# Computational notebook: a nanobody against an Appr-1-p processing enzyme family protein from Coprothermobacter

Target, an Appr-1-p processing enzyme family protein (possibly one domain of it): MKVFLFKGDLTTLDVDAVVNAANGIGPMGGGVAYAIKKVGGHEIEQEAIKRCQEEGPFKPGQVYVTTGGSRWKYVIHAVTMMYPAEPADYDSAGEALAKAIKKAVDLGVTSVAVPALGMGVGGLEPRALAQVYANVFKRLKDEPLNIVVSAFDKTFLMELISALD

Starting nanobody, numbered sequentially along the chain as shown: QVQLQESGGGLVEAGGSLRLSCLGSGLFSDLYYMGWFRQAPGKEREFVASIFKDESYTNYADSVKGRFTISRDNAKNTVYLQMSSLKPEDTAVYYCAGLEDGEGPVWGQGTQVTVSS

This is the structural model for those sequences.
Amino acid sequence: MKVFLFKGDLTTLDVDAVVNAANGIGPMGGGVAYAIKKVGGHEIEQEAIKRCQEEGPFKPGQVYVTTGGSRWKYVIHAVTMMYPAEPADYDSAGEALAKAIKKAVDLGVTSVAVPALGMGVGGLEPRALAQVYANVFKRLKDEPLNIVVSAFDKTFLMELISALD
Amino acid sequence: QVQLQESGGGLVEAGGSLRLSCLGSGLFSDLYYMGWFRQAPGKEREFVASIFKDESYTNYADSVKGRFTISRDNAKNTVYLQMSSLKPEDTAVYYCAGLEDGEGPVWGQGTQVTVSS
């Protein structure tokens, strides 16, 4: 597994799949979820809502997959909160990341972009989340996948570099 | 810019009923997803209920299922929370919230609900 870091907008990356920072009921109205919907199309959200209505609400730490719309092969929805605007937690963010990586491998994709799950509205701190990410990446180091970690927060990316060393 | 104003809070005896209203102004029709949250003293704000613009999809916290009903009147720019079989544990400030595409959550000022035993 190769881990790449990118300071910027996840939706600009040329990857097979993207990971969404999702809630458990489907609406993609803010943050990285809105950016994914805006670029990939409204059908991503329509499928997410339908999936959550039929199989959900999904709990923090779970993942599910939808169409990638017009831009990607897939969107992997990594659930960090059951309902919109809830606080996230580090254990669920780490579990959701690990499941998203394994799901990407199972889907046969070779590249995936991941955001800083649980930051922003979720309230997780950059340094602590970077340690969670580093621990997941070390545990899954042998997976046949290229991962681009995309964030605007410089502290998160710098702490992640340090922790992966 | 949307503004939300809650009303209908007050003091009610356990087992009683209360109806909260959330009146929107501005671009209320752009609020695709609306909900109620509550916060008791010393606790984190928690989800209560939510409703989509087309009214076909509602969600409830387990603690209120079967007792609370969310509804929406788009013509009046209003969301309601009908609360029945109230318990002292339902005592909180109740907040209306909306989600507009491209914006973070919009919150009302809150209305106090106090359930006496």

Every structure and every binding outcome below is computed from predicted models; nothing here has been measured.

## CDR2

Round 1 makes the replacement F52->K in the binder's CDR2. It is predicted to be strongly deleterious, and the parent stays as it is. In the parent, F52 lies against P27 and I49 of the target, a nonpolar pair. With K52 the model no longer places the binder reliably, so there are no new contacts to read. A likely reason is that lysine puts a positive charge where the phenylalanine offered a greasy aromatic ring.

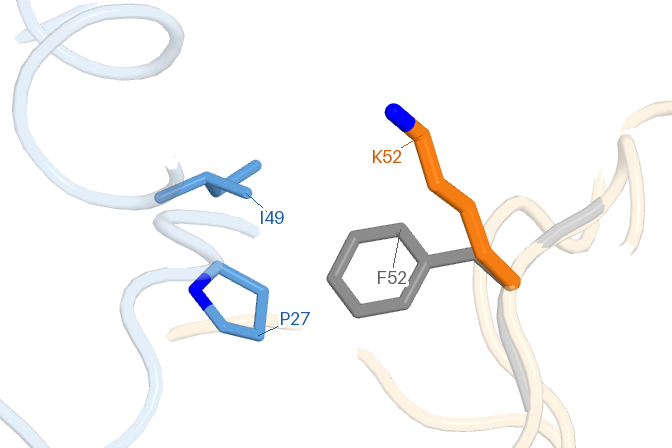
Close-up of F52->K, with the old side chain in gray, the new one in orange and target residues P27 and I49 in blue, the variant laid onto the earlier design's pose. Dashes in these pictures mark polar contacts in a single prediction; only those that persist from model to model count as bonds in the text.

Round 2 stays in CDR2 with Y57->S. The variant scores below the parent, which is kept. Y57 rests its ring on the target's I49 and Q53. Serine is much smaller and has no ring, so it probably cannot cover the same surface; here too the model gives no dependable placement of the binder, and the replacement's own contacts remain unknown.

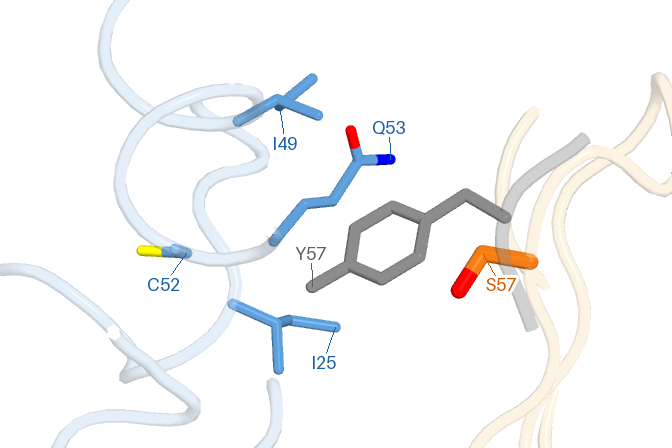
Close-up of Y57->S, with target residues I25, I49, C52 and Q53 drawn.

Round 3 turns to N59, also in CDR2, with N59->Y. This is computed to be favorable, and Y59 is carried into the new parent. The asparagine makes only marginal contact with the target's I25 and P57. The tyrosine lies firmly against I25, P57 and Y83, and it also hydrogen-bonds to Q53. The gain plausibly comes from a larger aromatic side chain that can cover nonpolar surface while its hydroxyl keeps a polar partner.

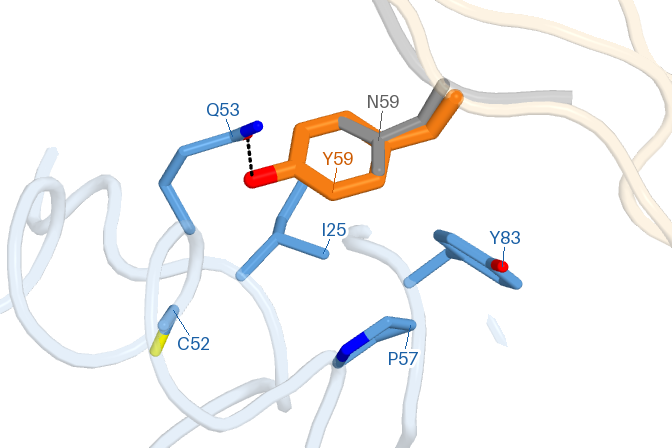
Close-up of N59->Y, with target residues I25, C52, Q53, P57 and Y83 drawn.

## CDR3 and CDR1

Round 4 moves to CDR3 with L99->E. It is predicted to be deleterious, and the parent with Y59 stands. L99 sits against the target's P84; E99 leaves that proline and lies against G29 instead. Elsewhere, the binder's Y32 loses its contact with P27 and its side-chain hydrogen bond to the backbone of G29. One reading is that a negative charge is a poor substitute for a nonpolar side chain beside a proline.

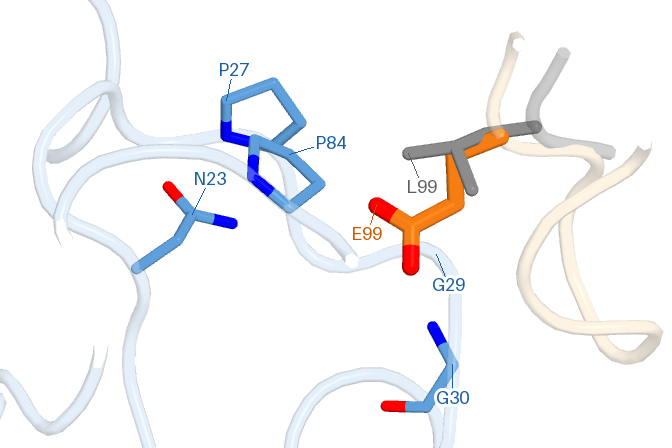
Close-up of L99->E, with target residues N23, P27, G29, G30 and P84 drawn.

Round 5 replaces an aromatic residue of CDR1 with another, Y33->W. The variant scores above the parent and becomes the new one, now carrying W33 and Y59. The listed neighbors do not change: tyrosine and tryptophan both lie on the target's I25, P27 and P84. The contacts alone therefore don't account for the gain, though tryptophan's larger ring system may fill this nonpolar spot more fully.

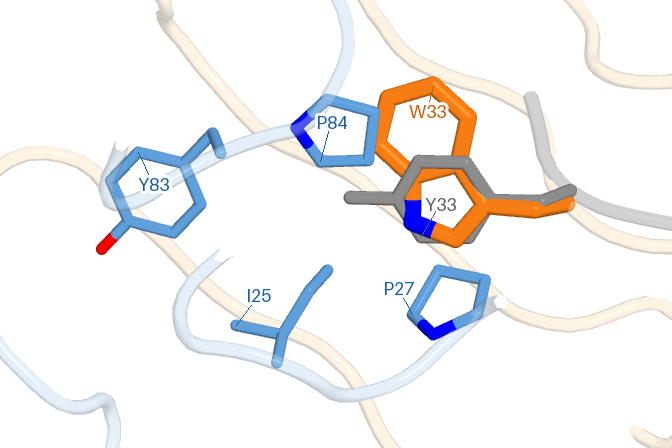
Close-up of Y33->W, with target residues I25, P27, Y83 and P84 drawn.

Round 6 tries L99->E on the parent that now has W33. It is computed to be highly unfavorable, so L99 stays. In this parent L99 touches both P27 and P84 of the target, and E99 gives up both for G29. The binder's Y32 again loses its hydrogen bond to the G29 backbone. Two contacts appear elsewhere, Y32 on I49 and F52 on I25, yet the predicted outcome is still poor. The simplest inference is that the charged side chain is unsuited to a place between two prolines.

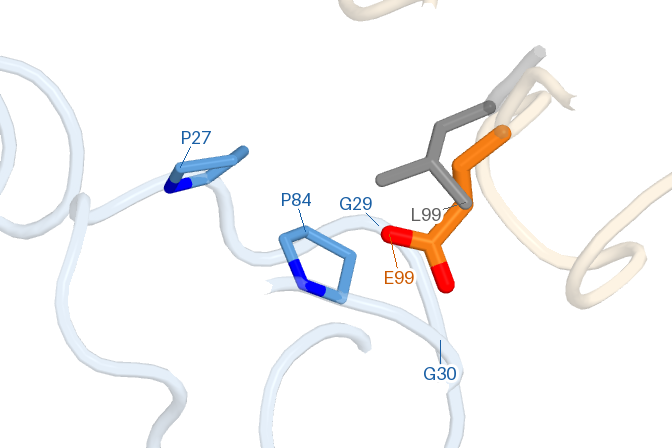
Close-up of L99->E on the parent with W33, with target residues P27, G29, G30 and P84 drawn.

## CDR2 and CDR1

Round 7 goes back to CDR2 with F52->V. The replacement is predicted to be deleterious, and F52 is retained. Valine keeps the contact with the target's P27 but no longer reaches I49. The neighborhood shifts as well: W33 loses I25, and Y32 loses both P27 and its hydrogen bond to the G29 backbone. In partial exchange, Y57 gains contact with P27 and a side-chain hydrogen bond to the backbone of I25. Valine is nonpolar, so polarity is not the issue here; its smaller size probably is.

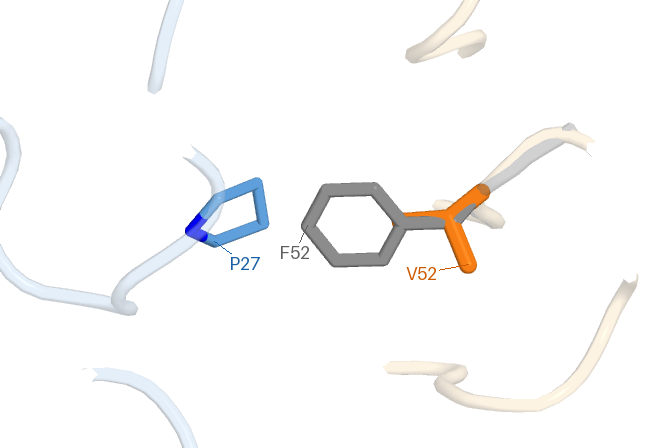
Close-up of F52->V, with target residue P27 drawn and the old binder laid onto the new pose.

Round 8 replaces the tryptophan of CDR1 in W33->F. The variant scores far below the parent, which keeps W33. F33 still lies on the target's I25, P27 and P84, so the local contact list is unchanged. The recorded losses are at neighboring binder residues: Y59 gives up P57 and Y83, and L99 gives up P27. Phenylalanine is smaller than tryptophan, which may leave the nonpolar patch less well filled, but the list cannot prove that this causes the wider losses.

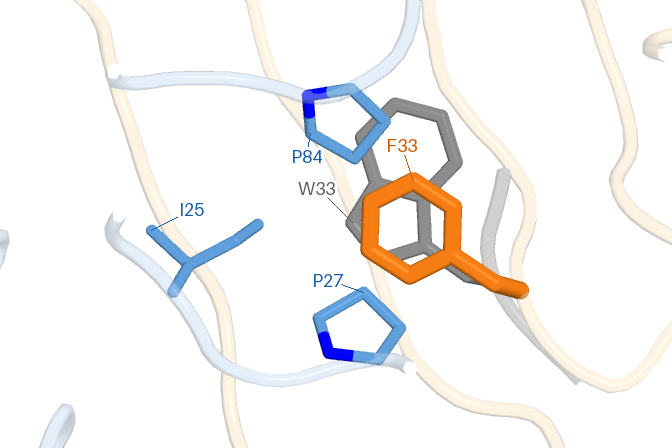
Close-up of W33->F, with target residues I25, P27 and P84 drawn.

Round 9 makes a conservative replacement in CDR2, D54->E. It is computed to be favorable, and the new parent holds W33, E54 and Y59. Neither acid has a steady contact with the target, so residue 54 itself offers no direct explanation. Nearby, F52 gains contact with I25, and the side chain of Y59 gains a hydrogen bond to the backbone of C52. These changes accompany the better outcome; how one extra carbon in the side chain would bring them about is not clear.

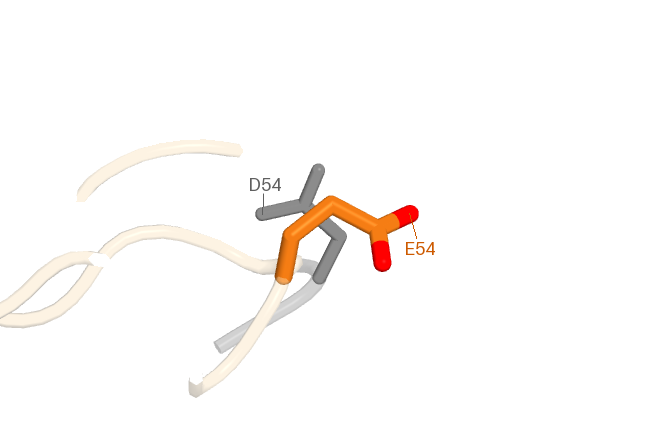
Close-up of D54->E, where no target residue is close enough to be drawn.

Round 10 makes the replacement Y59->N, which puts the starting design's residue back into the current parent. It is predicted to be strongly deleterious, so Y59 remains. The tyrosine lies on the target's I25, P57 and Y83 and hydrogen-bonds to the C52 backbone. Asparagine keeps no more than fleeting contact with I25 and Y83. A small polar side chain seems unable to replace the tyrosine's ring here, in agreement with the earlier change in the other direction.

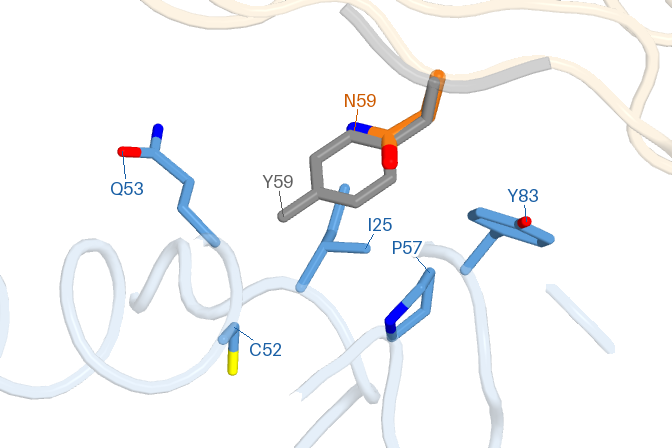
Close-up of Y59->N, with target residues I25, C52, Q53, P57 and Y83 drawn.

## CDR3 and CDR1 again

Round 11 exchanges one aliphatic residue for another in CDR3, L99->I. It is predicted to be neutral, and the parent keeps L99. I99 holds on to P27 and P84 of the target and adds G29. The two side chains are equal in size and both nonpolar, which fits an outcome with no clear difference.

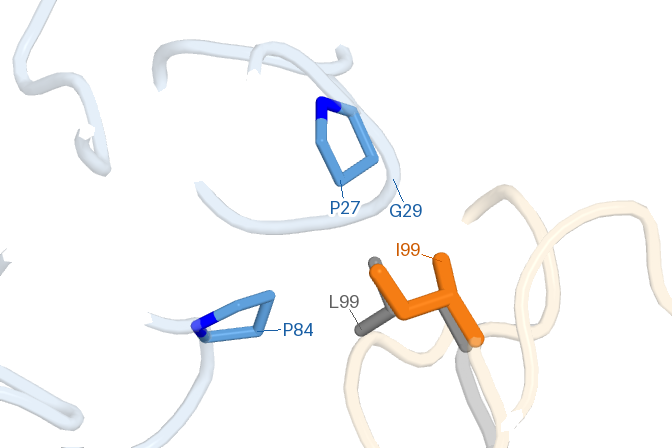
Close-up of L99->I, with target residues P27, G29 and P84 drawn.

Round 12 places a charge in CDR1 with Y32->R. The variant is predicted to be beneficial and becomes the parent, with R32, W33, E54 and Y59. Y32 touches P27 and E45 of the target and hydrogen-bonds to K37, to E45 and to the backbone of M28. R32 gives up most of that network, keeping its contact with E45 and forming a salt bridge with it. Farther off, the binder's P105 gains contact with V121. The pairing of opposite charges at E45 is a reasonable explanation, though the contact at P105 may also contribute.

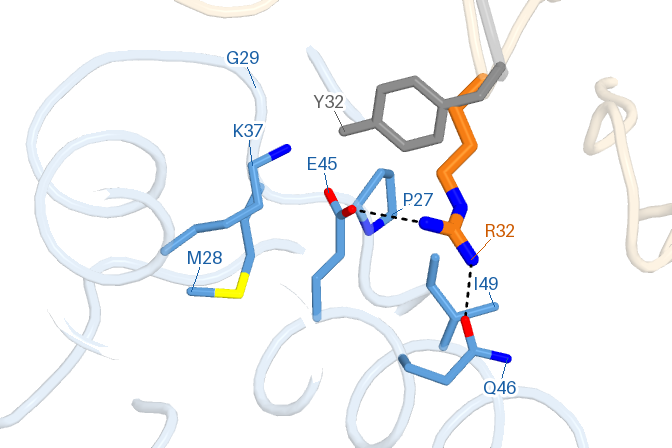
Close-up of Y32->R, with target residues P27, M28, G29, K37, E45, Q46 and I49 drawn.

Round 13 tests L99->E on the parent with R32. It is computed to be highly unfavorable, and L99 is kept. E99 leaves the target's P27 and P84, then settles on G29 and hydrogen-bonds to its backbone. Meanwhile a backbone-to-backbone hydrogen bond between the binder's G104 and G29 disappears. The new polar contact evidently does not make up for what is lost in the model, presumably because the prolines favor a nonpolar partner.

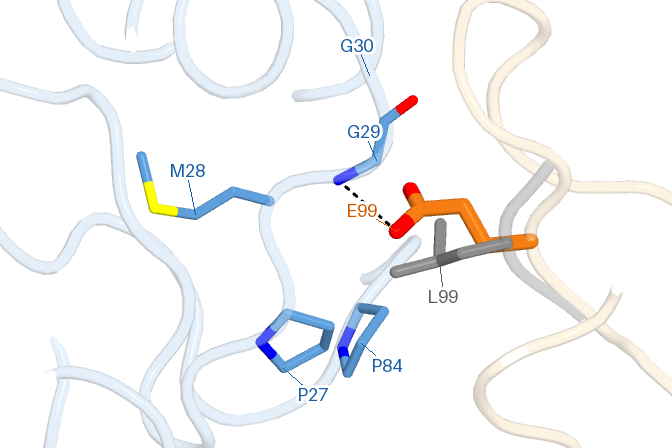
Close-up of L99->E on the parent with R32, with target residues P27, M28, G29, G30 and P84 drawn.

Round 14 replaces an acid in CDR3, D101->Y. The variant scores far below the parent, and D101 stays. The aspartate contacts the target's Y34 and forms a salt bridge with K37, although it also sits near the like-charged E45. With Y101 the model finds no trustworthy placement. Tyrosine carries no negative charge to pair with K37, and its greater bulk may be a problem too; this variant cannot separate the two.

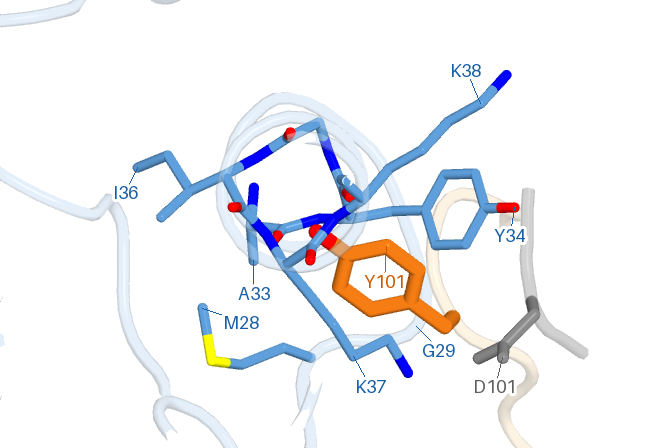
Close-up of D101->Y, with target residues M28, G29, A33, Y34, A35, I36, K37 and K38 drawn, the variant laid onto the earlier design's pose.

Round 15 returns to CDR1 with R32->L. It is predicted to be neutral, and the parent remains unchanged. Leucine loses the salt bridge with the target's E45 but still touches that residue, and it adds contact with I49. Nonpolar contact may roughly offset the missing charge pair.

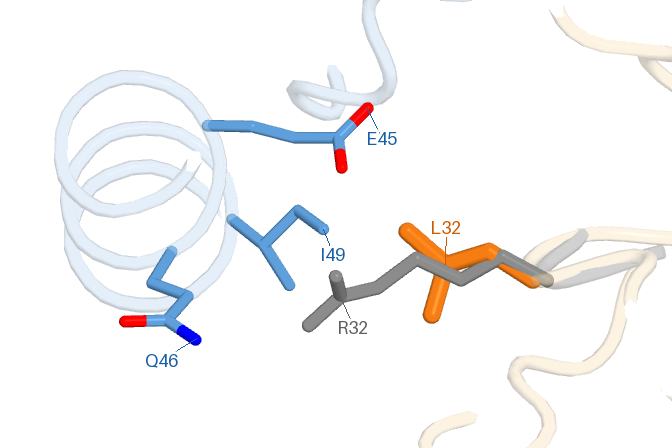
Close-up of R32->L, with target residues E45, Q46 and I49 drawn.

The best design overall is thus the parent from round 12, which differs from the start by Y32->R, Y33->W, D54->E and N59->Y. It scores far above the starting design, and its predicted interface is a confident one.

Final nanobody: QVQLQESGGGLVEAGGSLRLSCLGSGLFSDLRWMGWFRQAPGKEREFVASIFKEESYTYYADSVKGRFTISRDNAKNTVYLQMSSLKPEDTAVYYCAGLEDGEGPVWGQGTQVTVSS

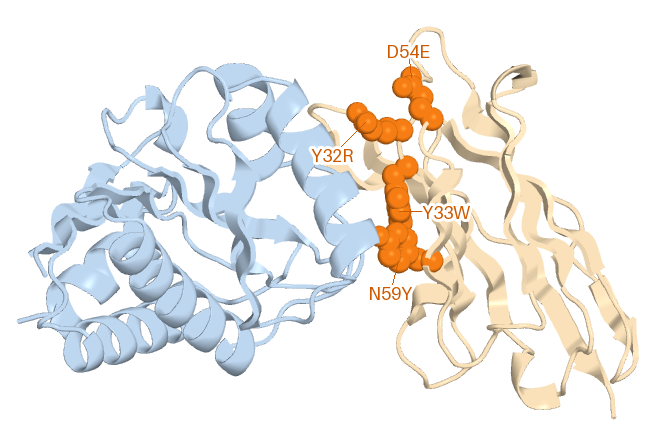
The whole final complex, with the target in pale blue, the binder in pale orange and the side chains that differ from the start as orange spheres.

## What this target wants from a binder

The predictions favor broad, nonpolar side chains over the target's I25, P27, I49 and P84. At binder position 33, tryptophan is preferred to both tyrosine and phenylalanine. Position 52 favors phenylalanine: valine appears too small and lysine is charged. At 57, tyrosine is preferred to serine, and at 59 tyrosine is preferred to asparagine on two different parents, reaching I25, P57 and Y83.

Position 99 favors an uncharged aliphatic residue, with leucine and isoleucine about equal. Glutamate there is unfavorable on all three parents tried, so a charge beside P27 and P84 is best avoided.

Around K37 and E45, charge can help when it is matched. Aspartate at 101 pairs with K37, and the one alternative tried, tyrosine, fares much worse. Arginine at 32 pairs with E45 and is preferred to tyrosine, but leucine does about as well, so a positive charge there is an option and not a requirement. Glutamate at 54 is favored over aspartate for reasons the contacts leave open.

The binder's F47, G102, G104, P105 and W107 also touch the target in the final model. None of them was varied, so their importance remains untested.